An isoleucine sits amid aspartates in a loop of the target, a DUF3168 domain-containing protein from Bacillaceae. Beside that loop lie strands bearing aromatic and aliphatic side chains, and a second acidic loop.

Target sequence: MKRTSLWSLQQALYERLMSDNLLNKKITGVFDEVIEGTPYPYVTIGEPTVLPFETKTSFGEEVAIVLHCWSQYPGKKEAFEILNLILGAITKSPLVITGGFSLLKTELEQMTVIIDIDDVTRHGIIRLKFYINN

Starting minibinder, 94 residues: MRRTLRKLLRLAARLERKLDRVARSSSSSSRDRRARRQKIFELRFMIRRLQFKSRRLLRRANDDDDDEDLRRDIRKLMRYLQKIKRRIERLARQ

Predicted structure:
């Protein structure tokens, strides 16, 4: 493995989320670091994990990224709506990744909403896996 | 800030009780194992959220430097949360 696509993928993901009109009408912002007082609902991008592979056909990377939404609307409706908008934004067209990398496939691994320990905050979680050819 | 500290302590204790129940839960069937894995998944996010809130509280207490006992108590909370986190991680490896 010569180099990692991590930075290029993360930039492409952030730009796609920030540019999607449907998502941005429903949230106050997309952040990698949350400041106290940030108004709900919002989205955060979790730390990515890179899994190198060369199992069958190529030298590449599996990159797993967890995206989060944070909502205080009662029930799980708003959180799931936002998770579906995140999925739509990311999958409506292939992400454009710079740096000579090719996006081969995007998979949805998990989508769930949990009620946080405070019984008020709804934490939406979407885990995506990206397969990238170096 | 003491009111926030007391709230975080109550939530930490609630999280620990939830962890204790998961640690004692059945893993004998595939349904039970899936349910147990889901509960562990939720615990991992809840502890990270409490740790985040406790670090933020410490930063606030550091900016208002009149109460050394408060800062000591917040650091005690942070050590307690770290202990809970280590228990959750051990459970996740089983």
């Amino acid at each position: 493995m010569k180099r990692t696509s991590l930075w290029s993928l993360q930039q492409a993901l952030y730009e796609r989320l920030m540019s999607d009109n449907l998502l941005n009408k429903k949230i106050t912002g997309v952040f990698d670091e949350v400041i106290e007082g940030t108004p709900y609902p919002y989205v955060t991008i979790g730390e990515p994990t890179v899994l190198p592979f060369e199992t069958k056909t190529s030298f590449g990377e599996e990159v797993a990224i967890v995206l989060h939404c944070w909502s205080q609307y009662p029930g799980k409706k708003e959180a799931f709506e936002i998770l579906n908008l995140i999925l739509g934004a990311i999958t409506k067209s292939p992400l454009v990744i710079t740096g000579g990398f090719s996006l081969l496939k995007t998979e949805l691994e998990q989508m769930t909403v949990i009620i946080d320990i405070d019984d008020v905050t709804r934490h939406g979680i979407i885990r995506l896996k990206f397969y990238i050819n170096n | 800030m003491r009111r926030t500290l007391r709230k975080l302590l109550r939530l930490a204790a609630r999280l620990e009780r939830k962890l204790d129940r998961v640690a004692r839960s059945s893993s004998s069937s595939s349904r039970d194992r899936r349910a147990r894995r889901q509960k562990i998944f939720e615990l991992r996010f809840m502890i990270r959220r409490l740790q985040f809130k406790s670090r933020r509280l410490l930063r606030r207490a550091n900016d208002d430097d009149d109460d050394e006992d408060l800062r000591r108590d917040i650091r005690k909370l942070m050590r307690y949360l770290q202990k809970i986190k280590r228990r959750i991680e051990r459970l996740a490896r089983q």

All structures and outcomes here came from prediction, and none was measured.

Initially, the binder's L11, R14, L15 and K18 in helix 1, with M46 and L50 in helix 2, surrounded that isoleucine, target I117. Further along the interface, binder F41, E42 and F45 lay on the strands, while R49 met target Y40, W70 and D116. Each mutant was made from the best design so far, called the parent, and substituted positions always belong to the binder.

## Mutant 1

With R to Q at position 14, F to R at 41, F to K at 45 and R to K at 60, the binder was predicted to be far looser than the parent. No reliable complex emerged. F41 had covered target Q110, T112 and I125, and F45 target H68, H123 and I125, so charges may have suited that partly nonpolar surface poorly. Q14 also gave up the charge that paired with target D119.

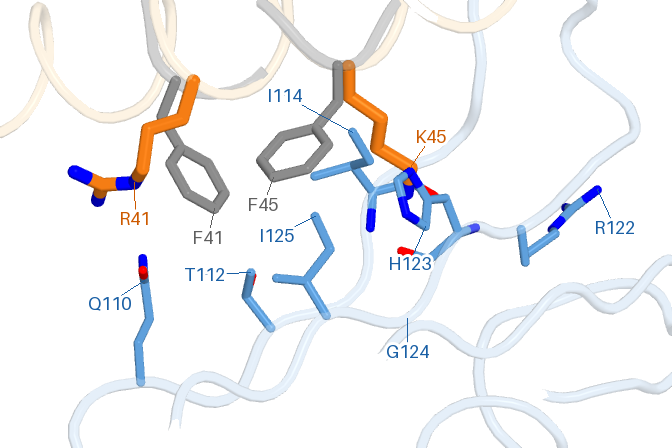
F to K at 45 and F to R at 41 on the parent's pose near target T112, H123 and I125, with old side chains gray, new ones orange and target residues blue. Each close-up shows one of several predicted models, with close polar atoms joined by dashes; the text goes by what most predictions agree on, which may be fewer bonds.

## Mutant 2

Taken together, L to A at position 11, E to M at 42, L to M at 50 and K to E at 53 appeared to disfavor modelled binding strongly. The placement became uncertain. Both leucines had touched target I117, and E42 target I114. Alanine may have left I117 less covered, while E53 risked repelling target D118.

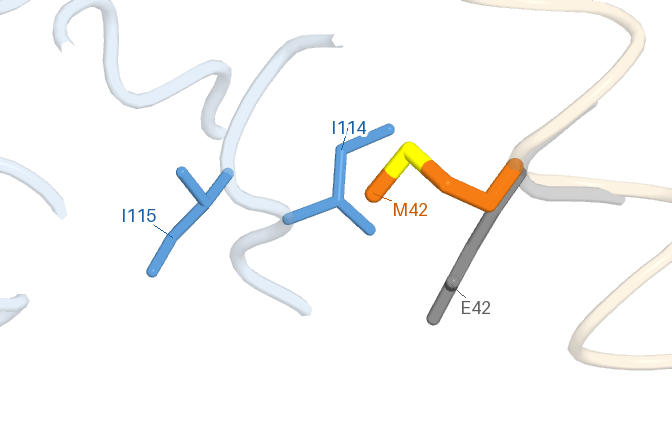
E to M at 42 on the parent's pose, beside target I114 and I115.

## Mutant 3

After R to K at position 14 and K to E at 85, predicted affinity stood above the parent's, and both were kept. Like the arginine, K14 lay against target I117, hydrogen-bonded to its backbone and formed a salt bridge with D119. Position 85, in helix 3, stayed off the interface, so the contacts did not explain the gain.

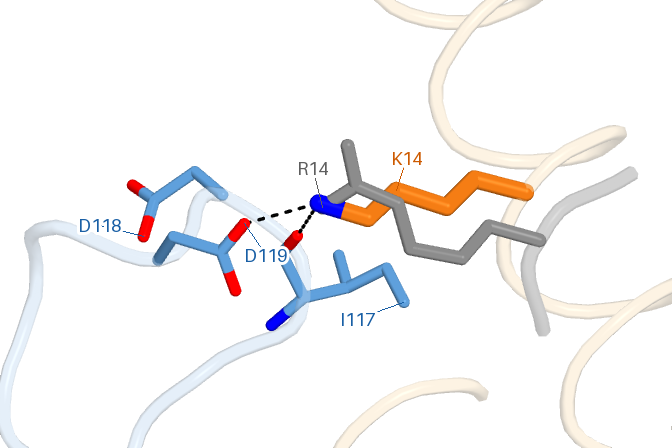
R to K at 14, with target I117, D118 and D119.

## Mutant 4

The binder with Q to E at position 38 and R to Q at 49 was a much weaker predicted hit than the parent. Q49 still rested on target W70 but lost arginine's hydrogen bond to Y42, and E38 lost a marginal contact with target I114. Both substitutions made the binder more negative, plausibly a liability at this acidic site.

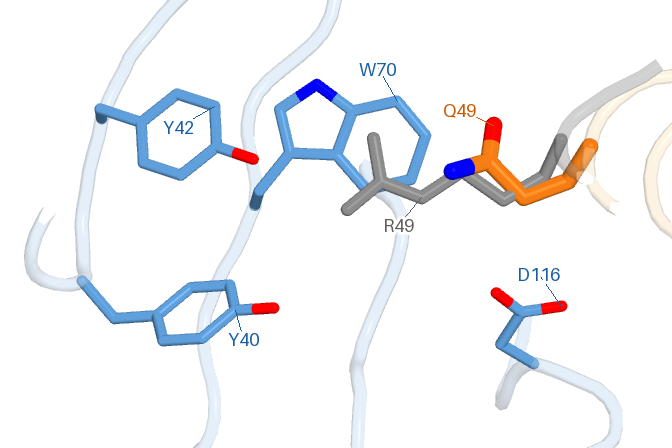
R to Q at 49, among target Y40, Y42, W70 and D116.

## Mutant 5

For K to R at position 18 with M to S at 46, computed binding got much worse. R18 kept its contact with target I117 and gained a salt bridge to D119, and binder R49 gained one to D116. Serine, however, only grazed I117 where methionine had packed, a loss the new charge pairs apparently could not offset.

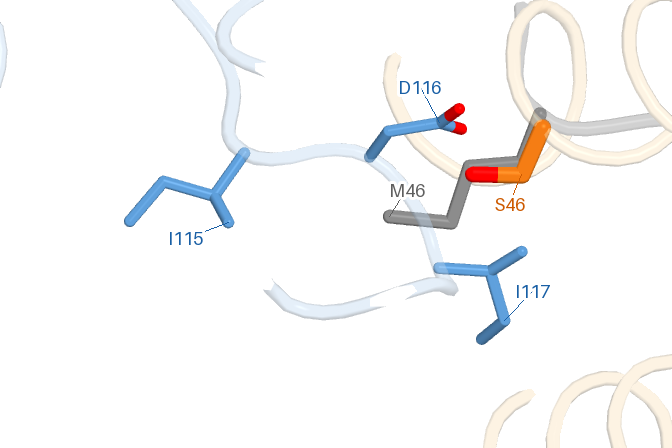
M to S at 46, beside target I115, D116 and I117.

## Mutant 6

When K to R at position 18 and R to A at 48 were introduced, predicted binding improved, giving a new parent. R18 only brushed target I117 and D119, and neither residue at 48 held a lasting contact, leaving the gain unexplained. The shared R18 did suggest that serine had been the problem in mutant 5.

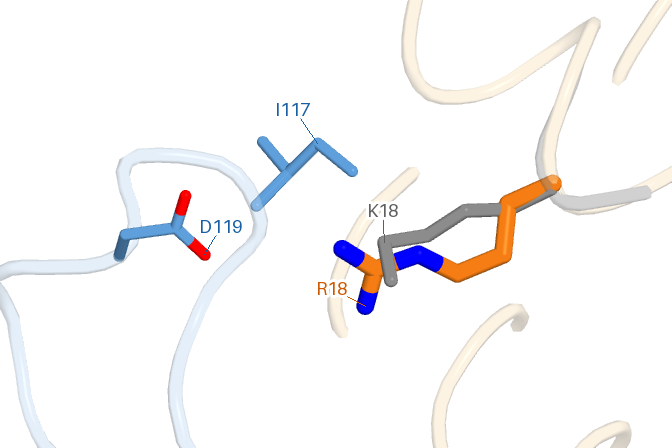
K to R at 18, near target I117 and D119.

## Mutant 7

With L to D at position 15 and R to H at 56, the model suggested a far looser binder. It adopted a different pose, with neither new residue steadily engaged. L15 had packed against target I117, an unwelcoming neighbor for a carboxylate, while R56 had touched target I35 and E36 and hydrogen-bonded to the V34 backbone.

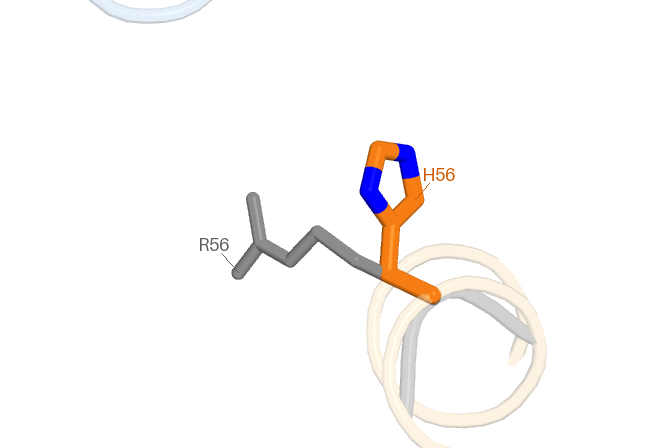
R to H at 56, with the old binder laid onto the new pose and no target residue near enough to draw.

## Mutant 8

As a pair, L to P at position 15 and R to M at 18 appeared highly unfavorable for predicted binding. No dependable pose was found. Proline lacks a backbone NH and may have distorted helix 1 where leucine had met target I117. Methionine also removed a positive charge near target D119.

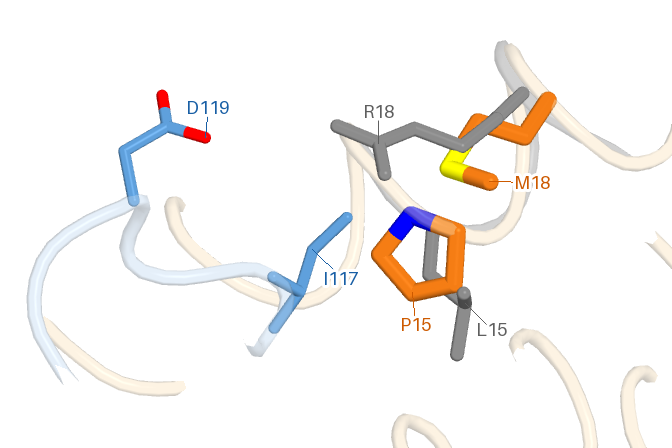
R to M at 18 and L to P at 15 on the parent's pose, near target I117 and D119.

## Mutant 9

After K to Y at position 14, Q to K at 38, F to L at 45 and R to W at 56, computed affinity fell far below the parent's. The binder could not be placed with confidence. Tyrosine could not replace K14's salt bridge to target D119, leucine offered the strands less surface, and tryptophan may have crowded target I35 and E36. No single cause was separable.

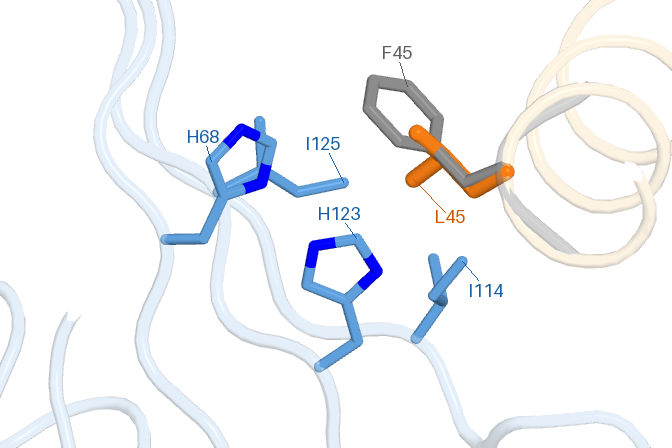
F to L at 45 on the parent's pose, among target H68, I114, H123 and I125.

## Mutant 10

The binder carrying M to A at position 46 and K to R at 76 was a far weaker hit in the model. Methionine had lain against target D116 and I117, whereas alanine scarcely reached I117. Binder R49 lost its hydrogen bond to target Y42, though R49 and R56 gained salt bridges to D116 and E36. With position 76 off the interface, the shortened side chain was the likelier cause, echoing the serine result.

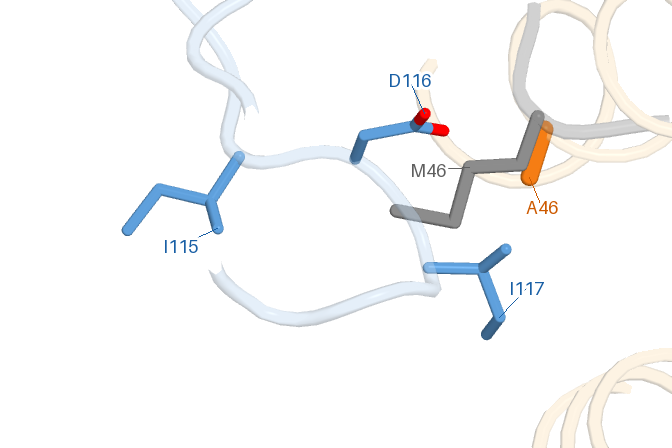
M to A at 46, beside target I115, D116 and I117.

## Mutant 11

With T to I at position 4, F to Q at 45, K to R at 53 and R to V at 56, predicted binding got better, and all four were carried forward. Q45 retained phenylalanine's contacts with target I114, H123 and I125, but not H68. I4 packed against target E36, which threonine had only grazed, and the previously unengaged position 53 now formed a salt bridge there. V56 gave up a backbone hydrogen bond and rested on target E33 and I35.

Elsewhere, binder K7 paired with E36 as R60 let go, F52 reached E33, R49 paired with D116, and L50 left I117. A fuller grip on the E33 to E36 loop may have helped, but no substitution could be credited alone.

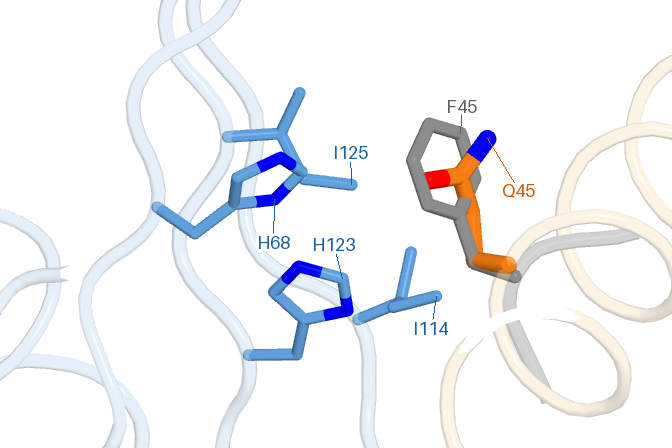
F to Q at 45, among target H68, I114, H123 and I125.

## Mutant 12

Once L to M at position 8, K to E at 14, R to M at 49 and R to N at 53 were introduced, modelled binding declined steeply. The complex was unresolved. K14, R49 and R53 had paired with target D119, D116 and E36 respectively, so stripping or reversing their charges probably cost electrostatic attraction.

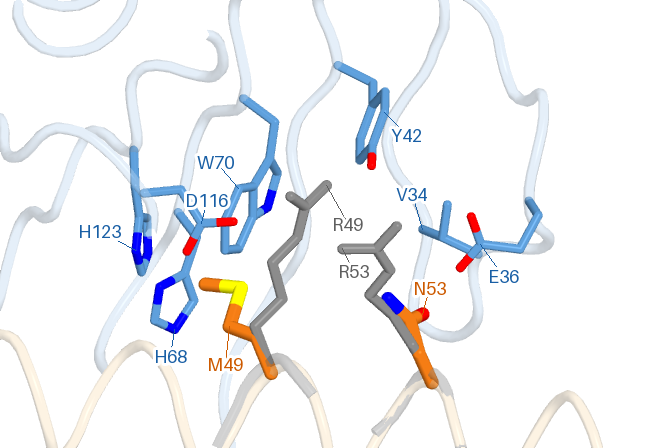
R to M at 49 and R to N at 53 on the parent's pose, near target E36, Y42, W70 and D116.

## Mutant 13

With M to N at position 46 and R to H at 49, the binder was predicted to be about on par with the parent, which was retained. N46 still packed on target I117, though no longer on D116. H49 lost the hydrogen bonds to target Y40 and Y42 but stayed against W70, and it replaced the D116 salt bridge with a hydrogen bond. Preserving that packing may have been enough.

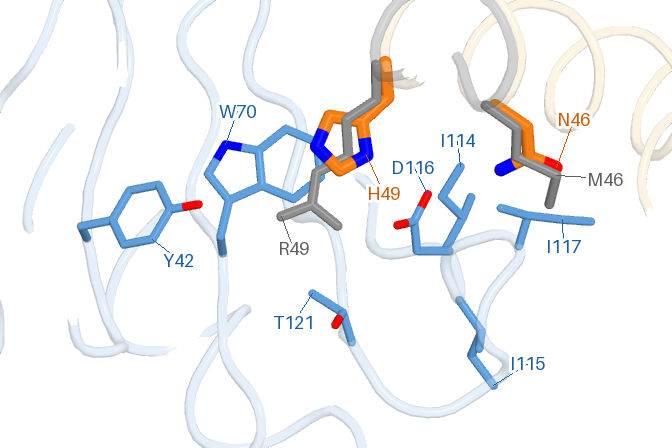
R to H at 49 and M to N at 46, near target Y42, W70, D116 and I117.

## Mutant 14

In combination, L to I at position 15 and E to K at 42 appeared to work heavily against computed binding. No credible pose remained. L15 had met target I117, and E42 target I114. Isoleucine's early branch may have fitted poorly, or the charge reversal may have strained an already basic helix.

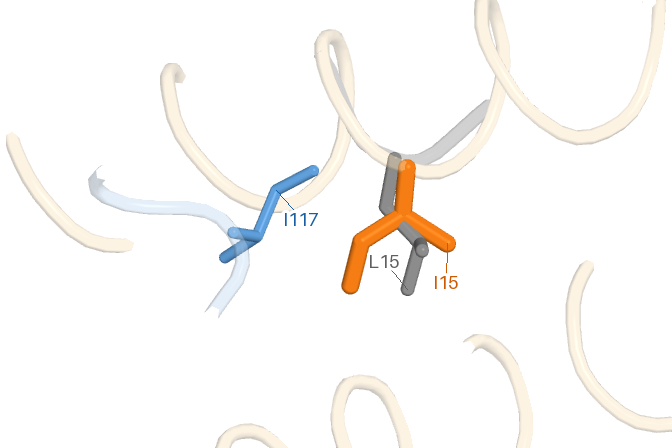
L to I at 15 on the parent's pose, beside target I117.

## Mutant 15

Following F to Q at position 41, R to E at 49, R to K at 53 and R to G at 59, predicted affinity stood far below the parent's. The model settled on no placement. F41's ring had covered target T112 and I125, and the arginines had paired with target D116, E36 and E33. Repulsion between E49 and D116 was one plausible contributor.

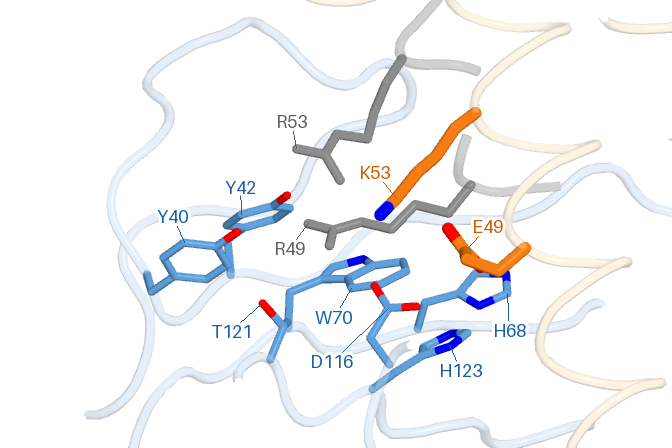
R to E at 49 and R to K at 53, with target Y40, Y42, W70 and D116.

## Mutant 16

The binder with I to V at position 4, E to D at 42, M to P at 46 and R to L at 60 was a much poorer predicted hit. Its pose was unreliable. V4 and D42 shortened side chains that had touched target E36 and I114, and proline probably disturbed helix 2 where it faced target D116 and I117.

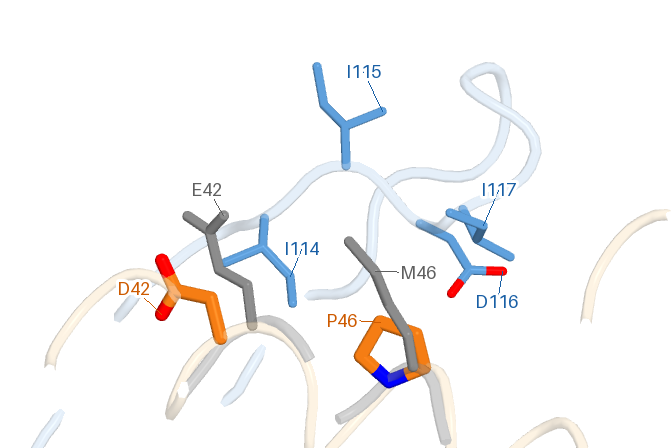
M to P at 46 and E to D at 42 on the parent's pose, along target I114 to I117.

## Mutant 17

For E to Q at position 42 with M to L at 46, modelled binding got far worse. Q42 still touched target I114, and L46 target D116 and I117, so local contacts offered no explanation. Helix 2 gained packing through F41, L50 and F52, but in helix 1, I4 and K7 lost target E36 and R18 lost I117, hinting at a subtle shift.

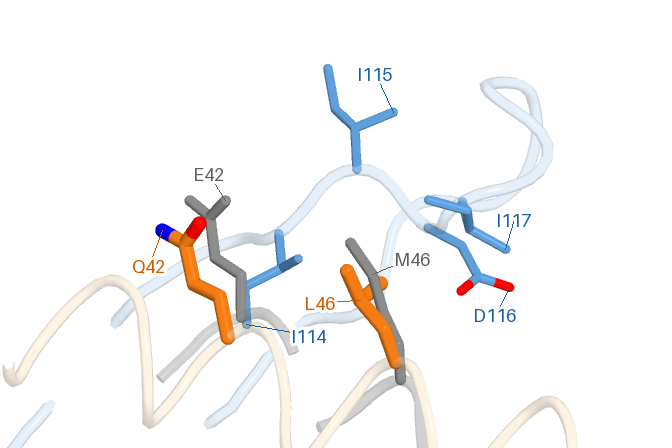
M to L at 46 and E to Q at 42, along target I114 to I117.

## What the target wanted

The best design was mutant 11, which also carried the substitutions of mutants 3 and 6. It had a confidently modelled interface and was predicted to bind far better than the start.

Final sequence: MRRILRKLLRLAAKLERRLDRVARSSSSSSRDRRARRQKIFELRQMIARLQFRSRVLLRRANDDDDDEDLRRDIRKLMRYLQKIERRIERLARQ

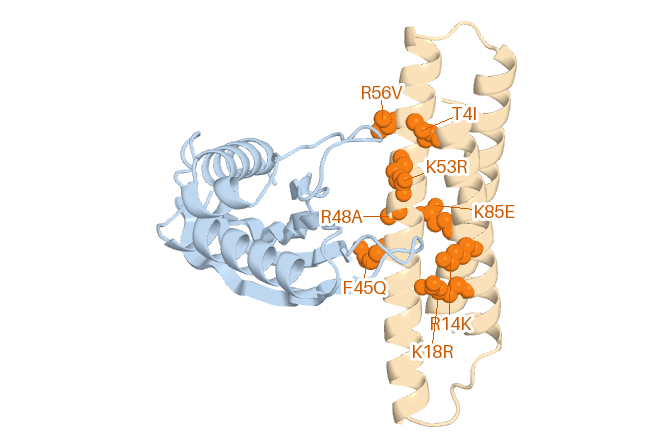
The final complex, with the target pale blue, the binder pale orange and side chains differing from the start as orange spheres.

The predictions favored enclosing target I117 with binder L11, L15, M46 and the long stems of K14 and R18, whose positive tips reached target D119. On the strands, they favored F41 and E42, with glutamine accepted in place of phenylalanine at 45. Position 49 suited arginine, against target W70 and D116, although histidine there was tolerated together with asparagine at 46. At target E33 to E36, the preferred design combined packing from I4, F52 and V56 with salt bridges from K7, R53 and R59.

The predictions argued against alanine or serine at 46, proline within the contacting helices, and acidic residues facing the aspartate loop. Every mutant that altered L15, F41 or E42 also fared much worse, though always with other substitutions present, so those three were best left alone without being proven essential.